Student: The target is an HPt domain-containing protein from Cytophagales.

Target sequence: MADKELIDLNQVRKIAYQDPDFTKEILNISIQEIPKITREIKTALEKKDSEASKQAVHKIKPTFYTLGSDHFGDLAKKVQDHLADGGELDSVIGEIEEIIAIEPVIIEEIKKKLTLLQGI

Starting nanobody, numbered sequentially along the chain: QVQLVESGGGLVQAGGSLRLSCAASGSDSSVFLIGWYRQAPGKERELVAAIGVRSDATYYADSVKGRFTISRDNAKNTVYLQMNSLKPEDTAVYYCAARSLFSNIYYWGQGTQVTVSS

Modelled complex:
Amino acid sequence: MADKELIDLNQVRKIAYQDPDFTKEILNISIQEIPKITREIKTALEKKDSEASKQAVHKIKPTFYTLGSDHFGDLAKKVQDHLADGGELDSVIGEIEEIIAIEPVIIEEIKKKLTLLQGI
Amino acid sequence: QVQLVESGGGLVQAGGSLRLSCAASGSDSSVFLIGWYRQAPGKERELVAAIGVRSDATYYADSVKGRFTISRDNAKNTVYLQMNSLKPEDTAVYYCAARSLFSNIYYWGQGTQVTVSS
């Protein structure tokens, strides 16, 4: 975690117009919504539903970029593009599982950034 | 999906005031701000003021700070822009917009004209 930023606070601040309260609001919304979207991804994968998997991954992709998690944004883009091109779901299961697995880590990092922003 | 409808624009003398309203309907749980943007002829659309959807966070462009106030009435699902001490350079089409975290897409209203005469 400390050696590669999962959350780039400067990117979040840019989206938030350099306002600390907007920065906190983006982070708070992310804590609420990322688990919901991850559950949608998980459910779609369990059902082997390619279209649902594509749509759920499409939904989380911009959230990763907003948070500065470009690796996971690019991973989501890869999955989305593969499935949009008619690729088989089985060939991107590993990538989807990486996206699912990062959820608890990204949530904890968001909480750390919120604590930092509240005046430490 | 979110739909936005602006109202309250018009013609006003310099030094005057107007209050713009932005009525919102529909829902998107990832919307994190609603803002007022303006576009003067020949210029790019610019953010004027924004307010958090779930918090009282506000943002104002330097050009309007101290003169404009953004506020929200949750019971009416309406965001307001109180514009005081209006100047001719405030003349523009004013747009309400909601920004979504999920899609990085704005939901835009149709705009309302504000004209400030000397």
């Amino acid at each position: 975690m400390a050696d590669k930023e999962l959350i780039d606070l400067n990117q979040v601040r840019k989206i938030a117009y350099q306002d600390p309260d907007f920065t906190k609001e983006i982070l708070n919304i992310s804590i609420q919504e990322i688990p919901k979207i991850t559950r949608e991804i998980k459910t779609a994968l369990e059902k082997k539903d390619s279209e649902a998997s594509k749509q759920a991954v499409h939904k989380i992709k911009p959230t990763f970029y907003t948070l500065g998690s470009d690796h996971f944004g690019d991973l989501a883009k890869k999955v989305q593009d593969h499935l949009a091109d008619g690729g088989e779901l089985d060939s991107v299961i590993g990538e989807i599982e990486e996206i699912i697995a990062i959820e608890p880590v990204i949530i904890e990092e968001i909480k750390k950034k919120l604590t930092l922003l509240q005046g430490i | 999906q979110v739909q936005l409808v602006e109202s309250g624009g018009g013609l006003v003398q310099a030094g005057g005031s107007l209050r713009l309203s932005c009525a919102a309907s529909g829902s998107d749980s990832s919307v994190f701000l609603i803002g007022w943007y303006r576009q003067a002829p020949g210029k790019e659309r610019e953010l004027v003021a924004a307010i958090g959807v779930r918090s009282d966070a506000t943002y104002y462009a330097d050009s309007v700070k101290g003169r404009f106030t953004i506020s929200r009435d949750n019971a009416k699902n309406t965001v307001y822009l109180q514009m005081n001490s209006l100047k001719p350079e405030d003349t523009a089409v004013y747009y309400c917009a909601a920004r979504s975290l999920f899609s990085n897409i704005y939901y835009w209203g149709q705009g309302t004209q504000v004209t400030v005469s000397s």

Tutor: All structures and binding outcomes here are computer predictions, not measurements.

Student: Does I51L+R99E+S103R make the nanobody a weaker binder?

Tutor: Yes, it is predicted to be weaker. In the starting binder, R99 in CDR3 hydrogen-bonds to target Y17, while I51 in CDR2 and S103 in CDR3 only graze target F22 and P62, respectively. The variant has no reliable docked arrangement, so the loss can't be traced to one replacement. The starting design remains the parent sequence.

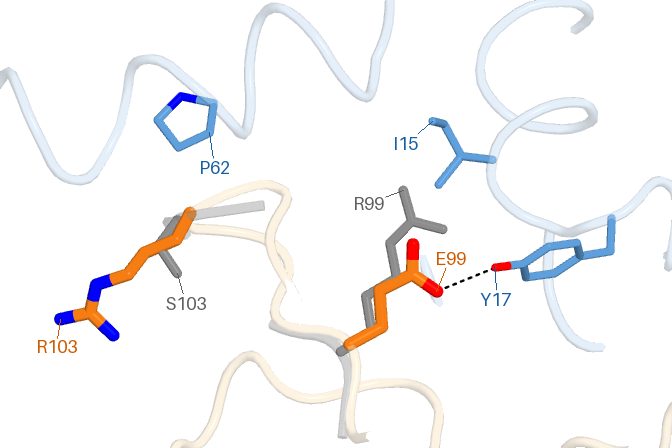
R99E and S103R near target I15, Y17 and P62, with old side chains gray, new ones orange and target residues blue. Each close-up shows one of several predicted models, with close polar atoms joined by dashes; the text counts only contacts that most of the models share.

Student: Assume V31I+A57G+N104D is introduced. Is binding predicted to drop?

Tutor: No, it's predicted to rise, and this becomes the parent sequence. In CDR2, A57 rests against target D21 and F22, whereas glycine only skims that patch. Removing the methyl may let the loop resettle: binder R54 gains a salt bridge to target E25, and binder T58 a backbone hydrogen bond to target D19, while three hydrogen bonds to E25 disappear. Binder I31 grazes target I29 as valine does, and D104 gives up a faint contact with target P62. The credit belongs to the set.

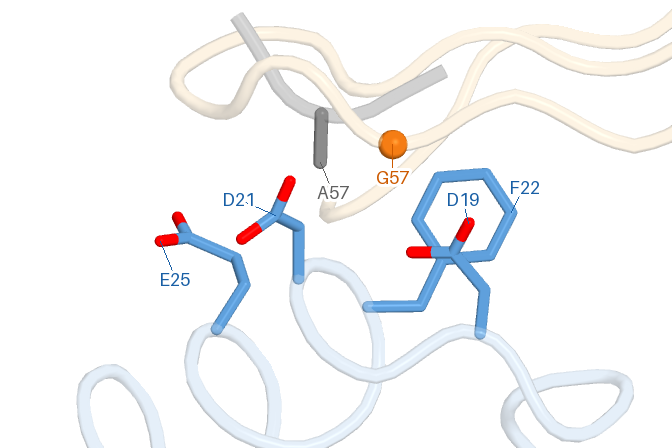
A57G beside target D19, D21, F22 and E25.

Student: Tell me whether D56R+R99E affects binding.

Tutor: It doesn't appear to in the prediction, so the parent sequence stays. Binder position 56 in CDR2 only brushes target D21 with either charge. E99 keeps the hydrogen bond to target Y17 and also lies against it. A tyrosine hydroxyl can both donate and accept hydrogen bonds, which may be why either arginine or glutamate can partner it.

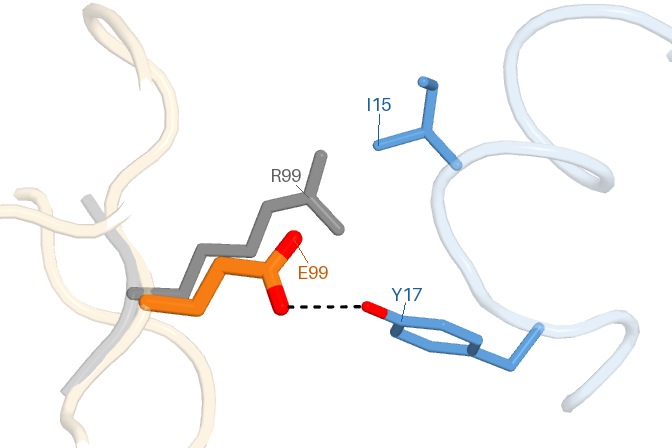
R99E with target I15 and Y17.

Student: Does S30T+V53T+R99E sacrifice binding strength?

Tutor: Yes, predicted strength falls, and the variant is set aside. In CDR1, position 30 goes from grazing target I29 to resting on target E33. Binder E99 still bonds to target Y17, and position 53 has no lasting contact either way. Binder R54 gains packing against target E25 and I29, while binder F102 loses target K59. These mixed changes don't clearly explain the decline.

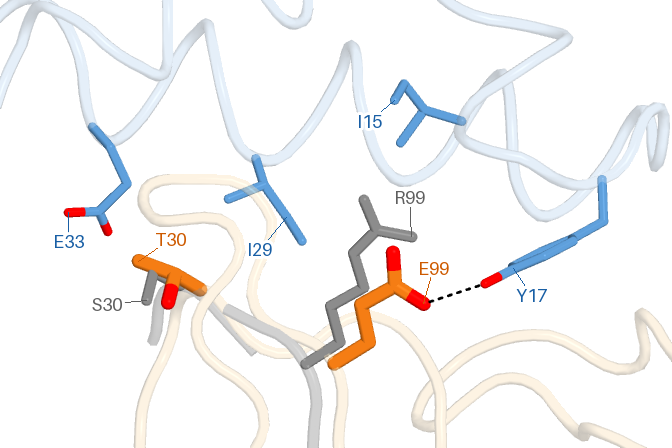
R99E and S30T with target I15, Y17, I29 and E33.

Student: Is the D56R+R99E+Y106D version a better binder than the parent sequence?

Tutor: Yes, it's predicted to be better, and it becomes the parent sequence. Binder R56 and E99 behave as before, binder F32 gains contact with target E25, and binder F102 loses target K59. Since D56R+R99E alone is neutral, Y106D appears to make the difference in this combination. Yet neither residue at this CDR3 position holds a target contact, so any effect is presumably indirect, perhaps through loop shape or charge.

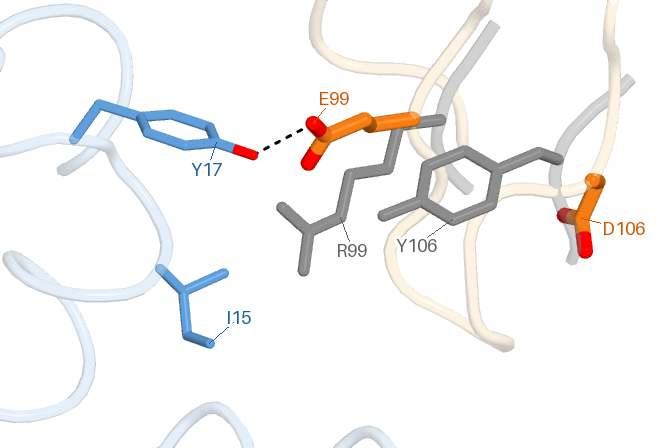
R99E and Y106D, with target I15 and Y17.

Student: Does the G52H+T58S+L101K variant outperform the parent sequence?

Tutor: No, it is predicted to underperform badly, with no dependable placement on the target, and is dropped. In the parent sequence, CDR3's L101 nestles among target I29, S30, T63 and T66, where burying a charged lysine could be costly. Histidine also adds bulk where binder G52 skims target F22. Serine could in principle keep binder T58's backbone bond to target D19.

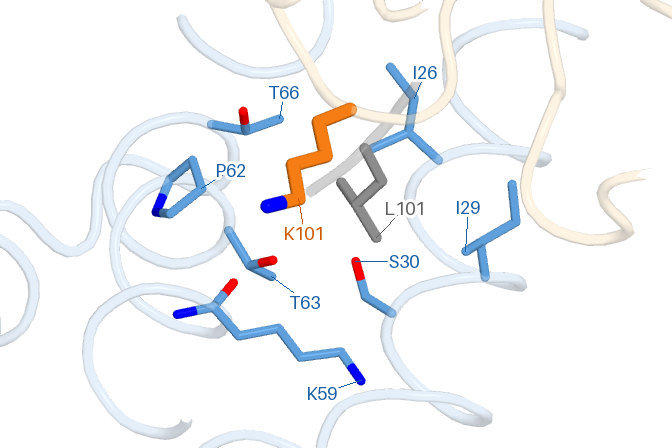
L101K, laid onto the earlier design's pose, among target I26, I29, S30, K59, P62, T63 and T66.

Student: Does S30T+S100R weaken binding?

Tutor: No, predicted binding is much stronger, making this the parent sequence. Binder S30 only brushes target I29, but threonine, with its extra methyl, fits against both I29 and E33. Position 100 in CDR3 has no stable contact before or after. Elsewhere, framework Y37 gains a hydrogen bond to target Y17, binder F102 reaches target I34, and binder L101 trades target T63 and T66 for I26, suggesting a snugger hydrophobic fit. S30T also appears in an earlier losing variant, so it can't take sole credit.

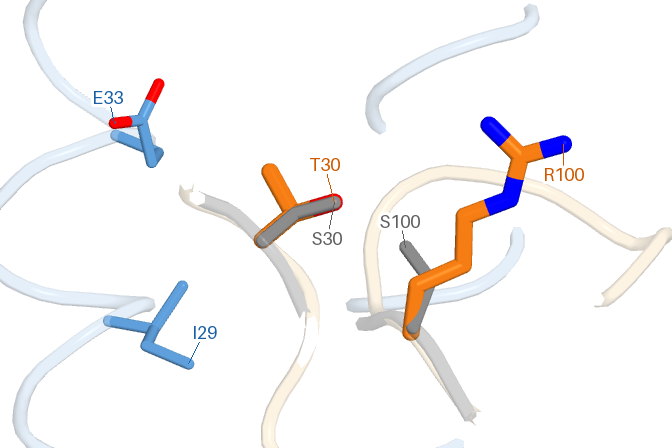
S30T and S100R, with target I29 and E33.

Student: Assume R56G+T58I+I105D goes in. Is binding predicted to drop?

Tutor: Yes, sharply, so the parent sequence stands. Binder position 56 loses its light touch on target D21, 58 still skims target D19 and F22, and 105 stays without a firm contact. The larger changes lie elsewhere: binder R54's salt bridge to target E25 gives way to backbone hydrogen bonds, binder S55 leaves target D21, and binder F102 leaves target I34. The replacements may be reshaping the loops.

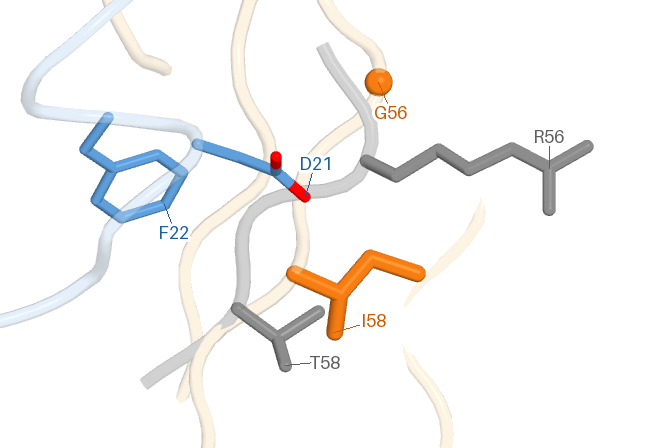
T58I and R56G near target D21 and F22.

Student: Tell me whether A50Y+R54Q+D104V affects binding.

Tutor: It seems to: predicted binding weakens greatly, no trustworthy complex emerges, and the variant is rejected. In the parent sequence, binder R54 pairs with target E25, and binder D104 now pairs with target K61. Neutral glutamine and valine can't form those salt bridges. Tyrosine may also crowd the spot where the binder's small A50 meets target F22.

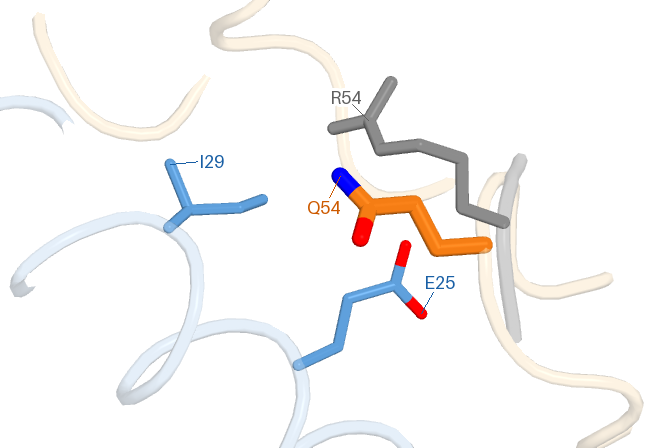
R54Q beside target E25 and I29.

Student: Does R56L+F102Y sacrifice binding strength?

Tutor: Yes, a great deal in the prediction, so neither is kept. Binder F102 sits among target E33, I34, I37, K59, I60 and T63, with a backbone hydrogen bond to T63. Tyrosine retains only the packing against T63, perhaps because its hydroxyl suits this largely greasy pocket poorly. The links from binder Y37 to target Y17 and binder D104 to target K61 also vanish. L56 grazes target D21 just as arginine does.

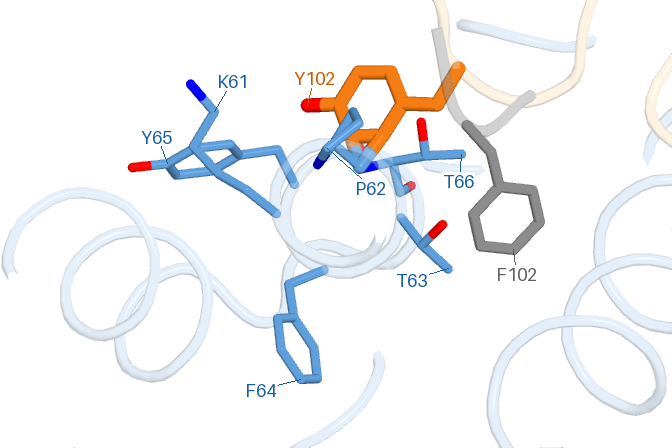
F102Y, with the old binder laid onto the new pose, near target K61, P62, T63, F64, Y65 and T66.

Student: Is the S55D+G57R+F102W version a better binder than the parent sequence?

Tutor: No, it's predicted to be far poorer and is discarded. Its position on the target is uncertain, so I can only infer causes. Tryptophan may overfill the pocket holding binder F102. Aspartate at 55 puts a negative charge where serine touches target D21, and arginine at 57 adds bulk where glycine skims target D19, D21 and F22.

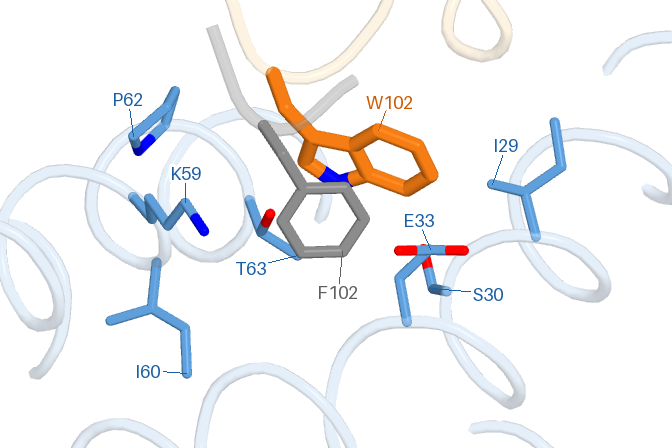
F102W with target I29, S30, E33, K59, I60, P62 and T63.

Student: Does the R54V+Y59V variant outperform the parent sequence?

Tutor: No, it falls far short in the prediction and isn't carried forward. Binder V54 still touches target E25 but has no charge for a salt bridge. In CDR2, V59 contacts target Y17, as tyrosine does, and adds F22, though with a much smaller side chain. Binder T30 loses target E33, and binder F102 loses target I34 and K59, suggesting that the disturbance spreads across the interface.

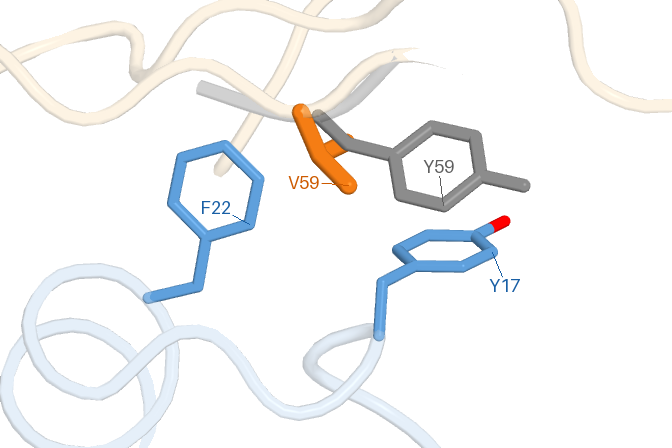
Y59V beside target Y17 and F22.

Student: Does S55L+T58W make the nanobody a weaker binder?

Tutor: No, predicted binding is about unchanged, and the parent sequence stays. Leucine extends position 55's contact from target D21 to K24 and E25. Binder W58 makes a backbone hydrogen bond to target D19, where threonine now only hovers. This polar edge seems to have room for bulk but little reward for it.

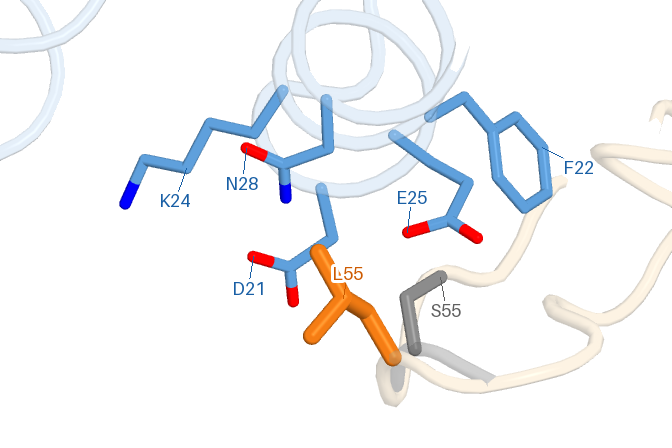
S55L with target D21, F22, K24, E25 and N28.

Student: Assume T30I+I51T is introduced. Is binding predicted to drop?

Tutor: Yes, steeply, so both are left behind. Binder I30 keeps threonine's contact with target E33 but loses I29, while position 51 grazes target F22 either way. Binder F32, Y37 and A50 lose their holds on target E25, Y17 and F22, respectively, although binder F102 gains target P62 and T66. Position 51 usually points into a nanobody's core, so a polar residue there might unsettle CDR2.

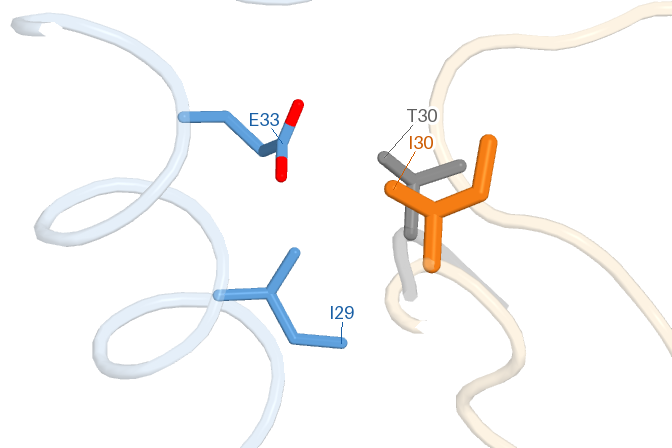
T30I beside target I29 and E33.

Student: Tell me whether R56Q+F102H affects binding.

Tutor: It seems to: modelled binding is much weaker, and the parent sequence is retained. Binder H102 touches target E33 and hydrogen-bonds to T63, but loses phenylalanine's contacts with target I34, I37, K59 and I60. A smaller, polar ring probably serves those isoleucines poorly. As with tyrosine, the bonds from binder Y37 and D104 disappear. Q56 still only brushes target D21.

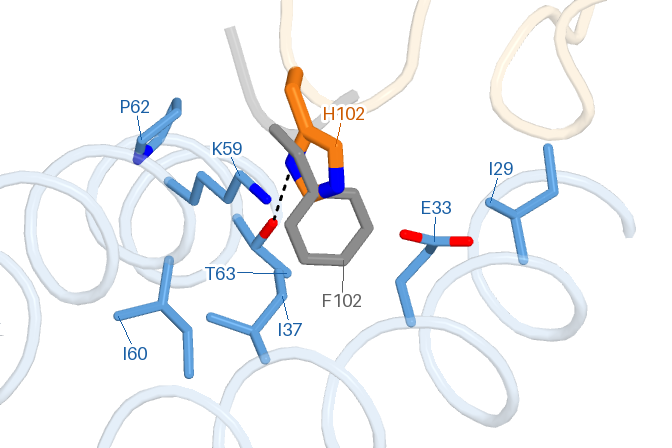
F102H with target I29, E33, I37, K59, I60, P62 and T63.

Student: Does L33G+R56D+E99I sacrifice binding strength?

Tutor: Yes, heavily in the prediction, so it isn't adopted. CDR1's L33 lies against target Y17 and F22, whereas glycine scarcely reaches F22. Isoleucine can't make binder E99's hydrogen bond to target Y17, and binder Y37's bond goes too, likely leaving that tyrosine poorly held. Position 56 keeps its faint contact with target D21.

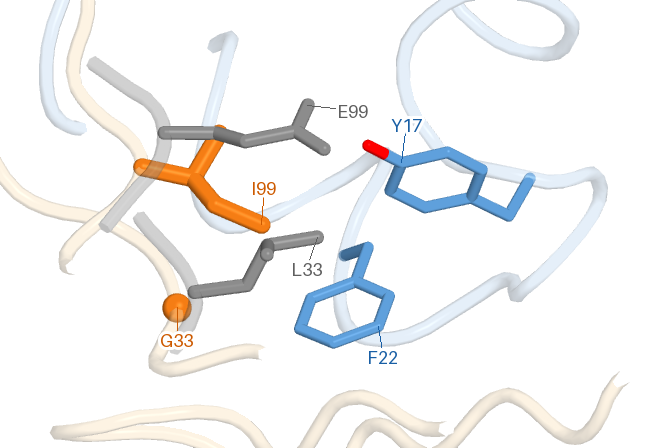
L33G and E99I with target Y17 and F22.

Student: Is the F32L+L33I+S55G version a better binder than the parent sequence?

Tutor: No, it's predicted to be much poorer, with no convincing bound arrangement, and is dropped. In the parent sequence, binder F32 covers target E25 and I26, next to L33 on target Y17 and F22. Both replacements stay hydrophobic, so shape may matter here. Glycine also removes the side chain from binder S55, which meets target D21.

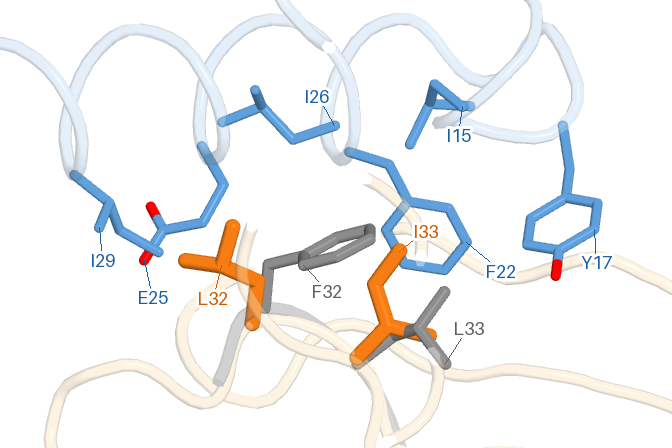
F32L and L33I, laid onto the earlier design's pose, with target I15, Y17, F22, E25, I26 and I29.

Student: Does the L33G+R56D+G57A variant outperform the parent sequence?

Tutor: No, it is predicted to underperform by a wide margin. Glycine again gives up binder L33's packing against target Y17 and F22, and D56 drifts from target D21. Binder A57 gains closer contact with target F22, but binder A50 swaps F22 for Y17, and binder Y37's hydrogen bond breaks. E99 is retained this time, so suspicion falls on the shared L33G and R56D, with L33G removing more contact.

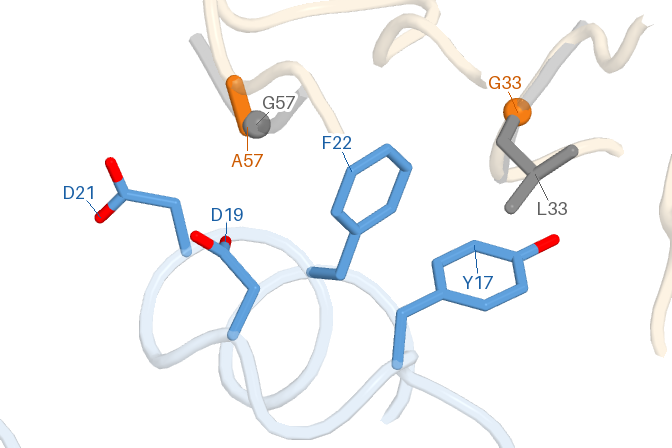
G57A and L33G with target Y17, D19, D21 and F22.

Student: Which design is best overall?

Tutor: The one carrying S30T+V31I+D56R+A57G+R99E+S100R+N104D+Y106D. It is predicted to bind far better than the start, with a confidently modelled interface.

Final sequence: QVQLVESGGGLVQAGGSLRLSCAASGSDSTIFLIGWYRQAPGKERELVAAIGVRSRGTYYADSVKGRFTISRDNAKNTVYLQMNSLKPEDTAVYYCAAERLFSDIDYWGQGTQVTVSS

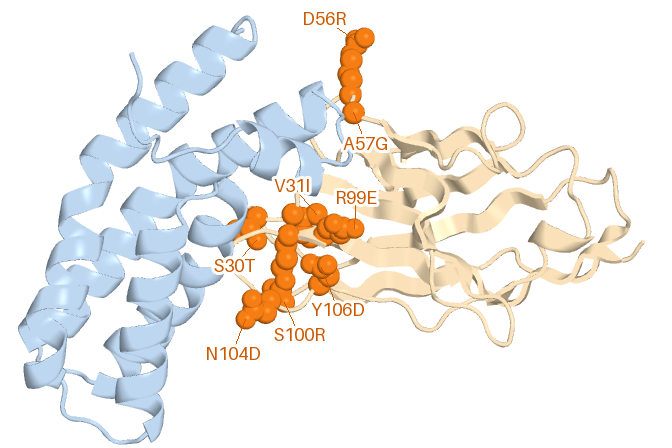
The final complex, with the target pale blue, the binder pale orange and side chains that differ from the start as orange spheres.

Student: What does this target want from a binder?

Tutor: The predictions favor phenylalanine at binder 102, in the pocket lined by target I34, I37 and I60, with leucine at 101 against target I26 and I29. In CDR1 they favor a compact threonine at 30, aromatic F32 over target I26, and L33 against target Y17 and F22. Target Y17 is also held by hydrogen bonds from binder Y37 and E99, and by packing from L47 and Y59. Complementary charges flank these patches: binder R54 with target E25, and binder D104 with target K61. Small residues at binder 50, 52 and 57 appear to suit the area around target F22.

The predictions argue against polar or larger rings at binder 102, a charge at 101, removing the side chain at 33, and neutralizing the salt bridges, while extra bulk at 55 and 58 brings no clear gain. Every variant combines replacements, so these preferences for single positions remain inferences.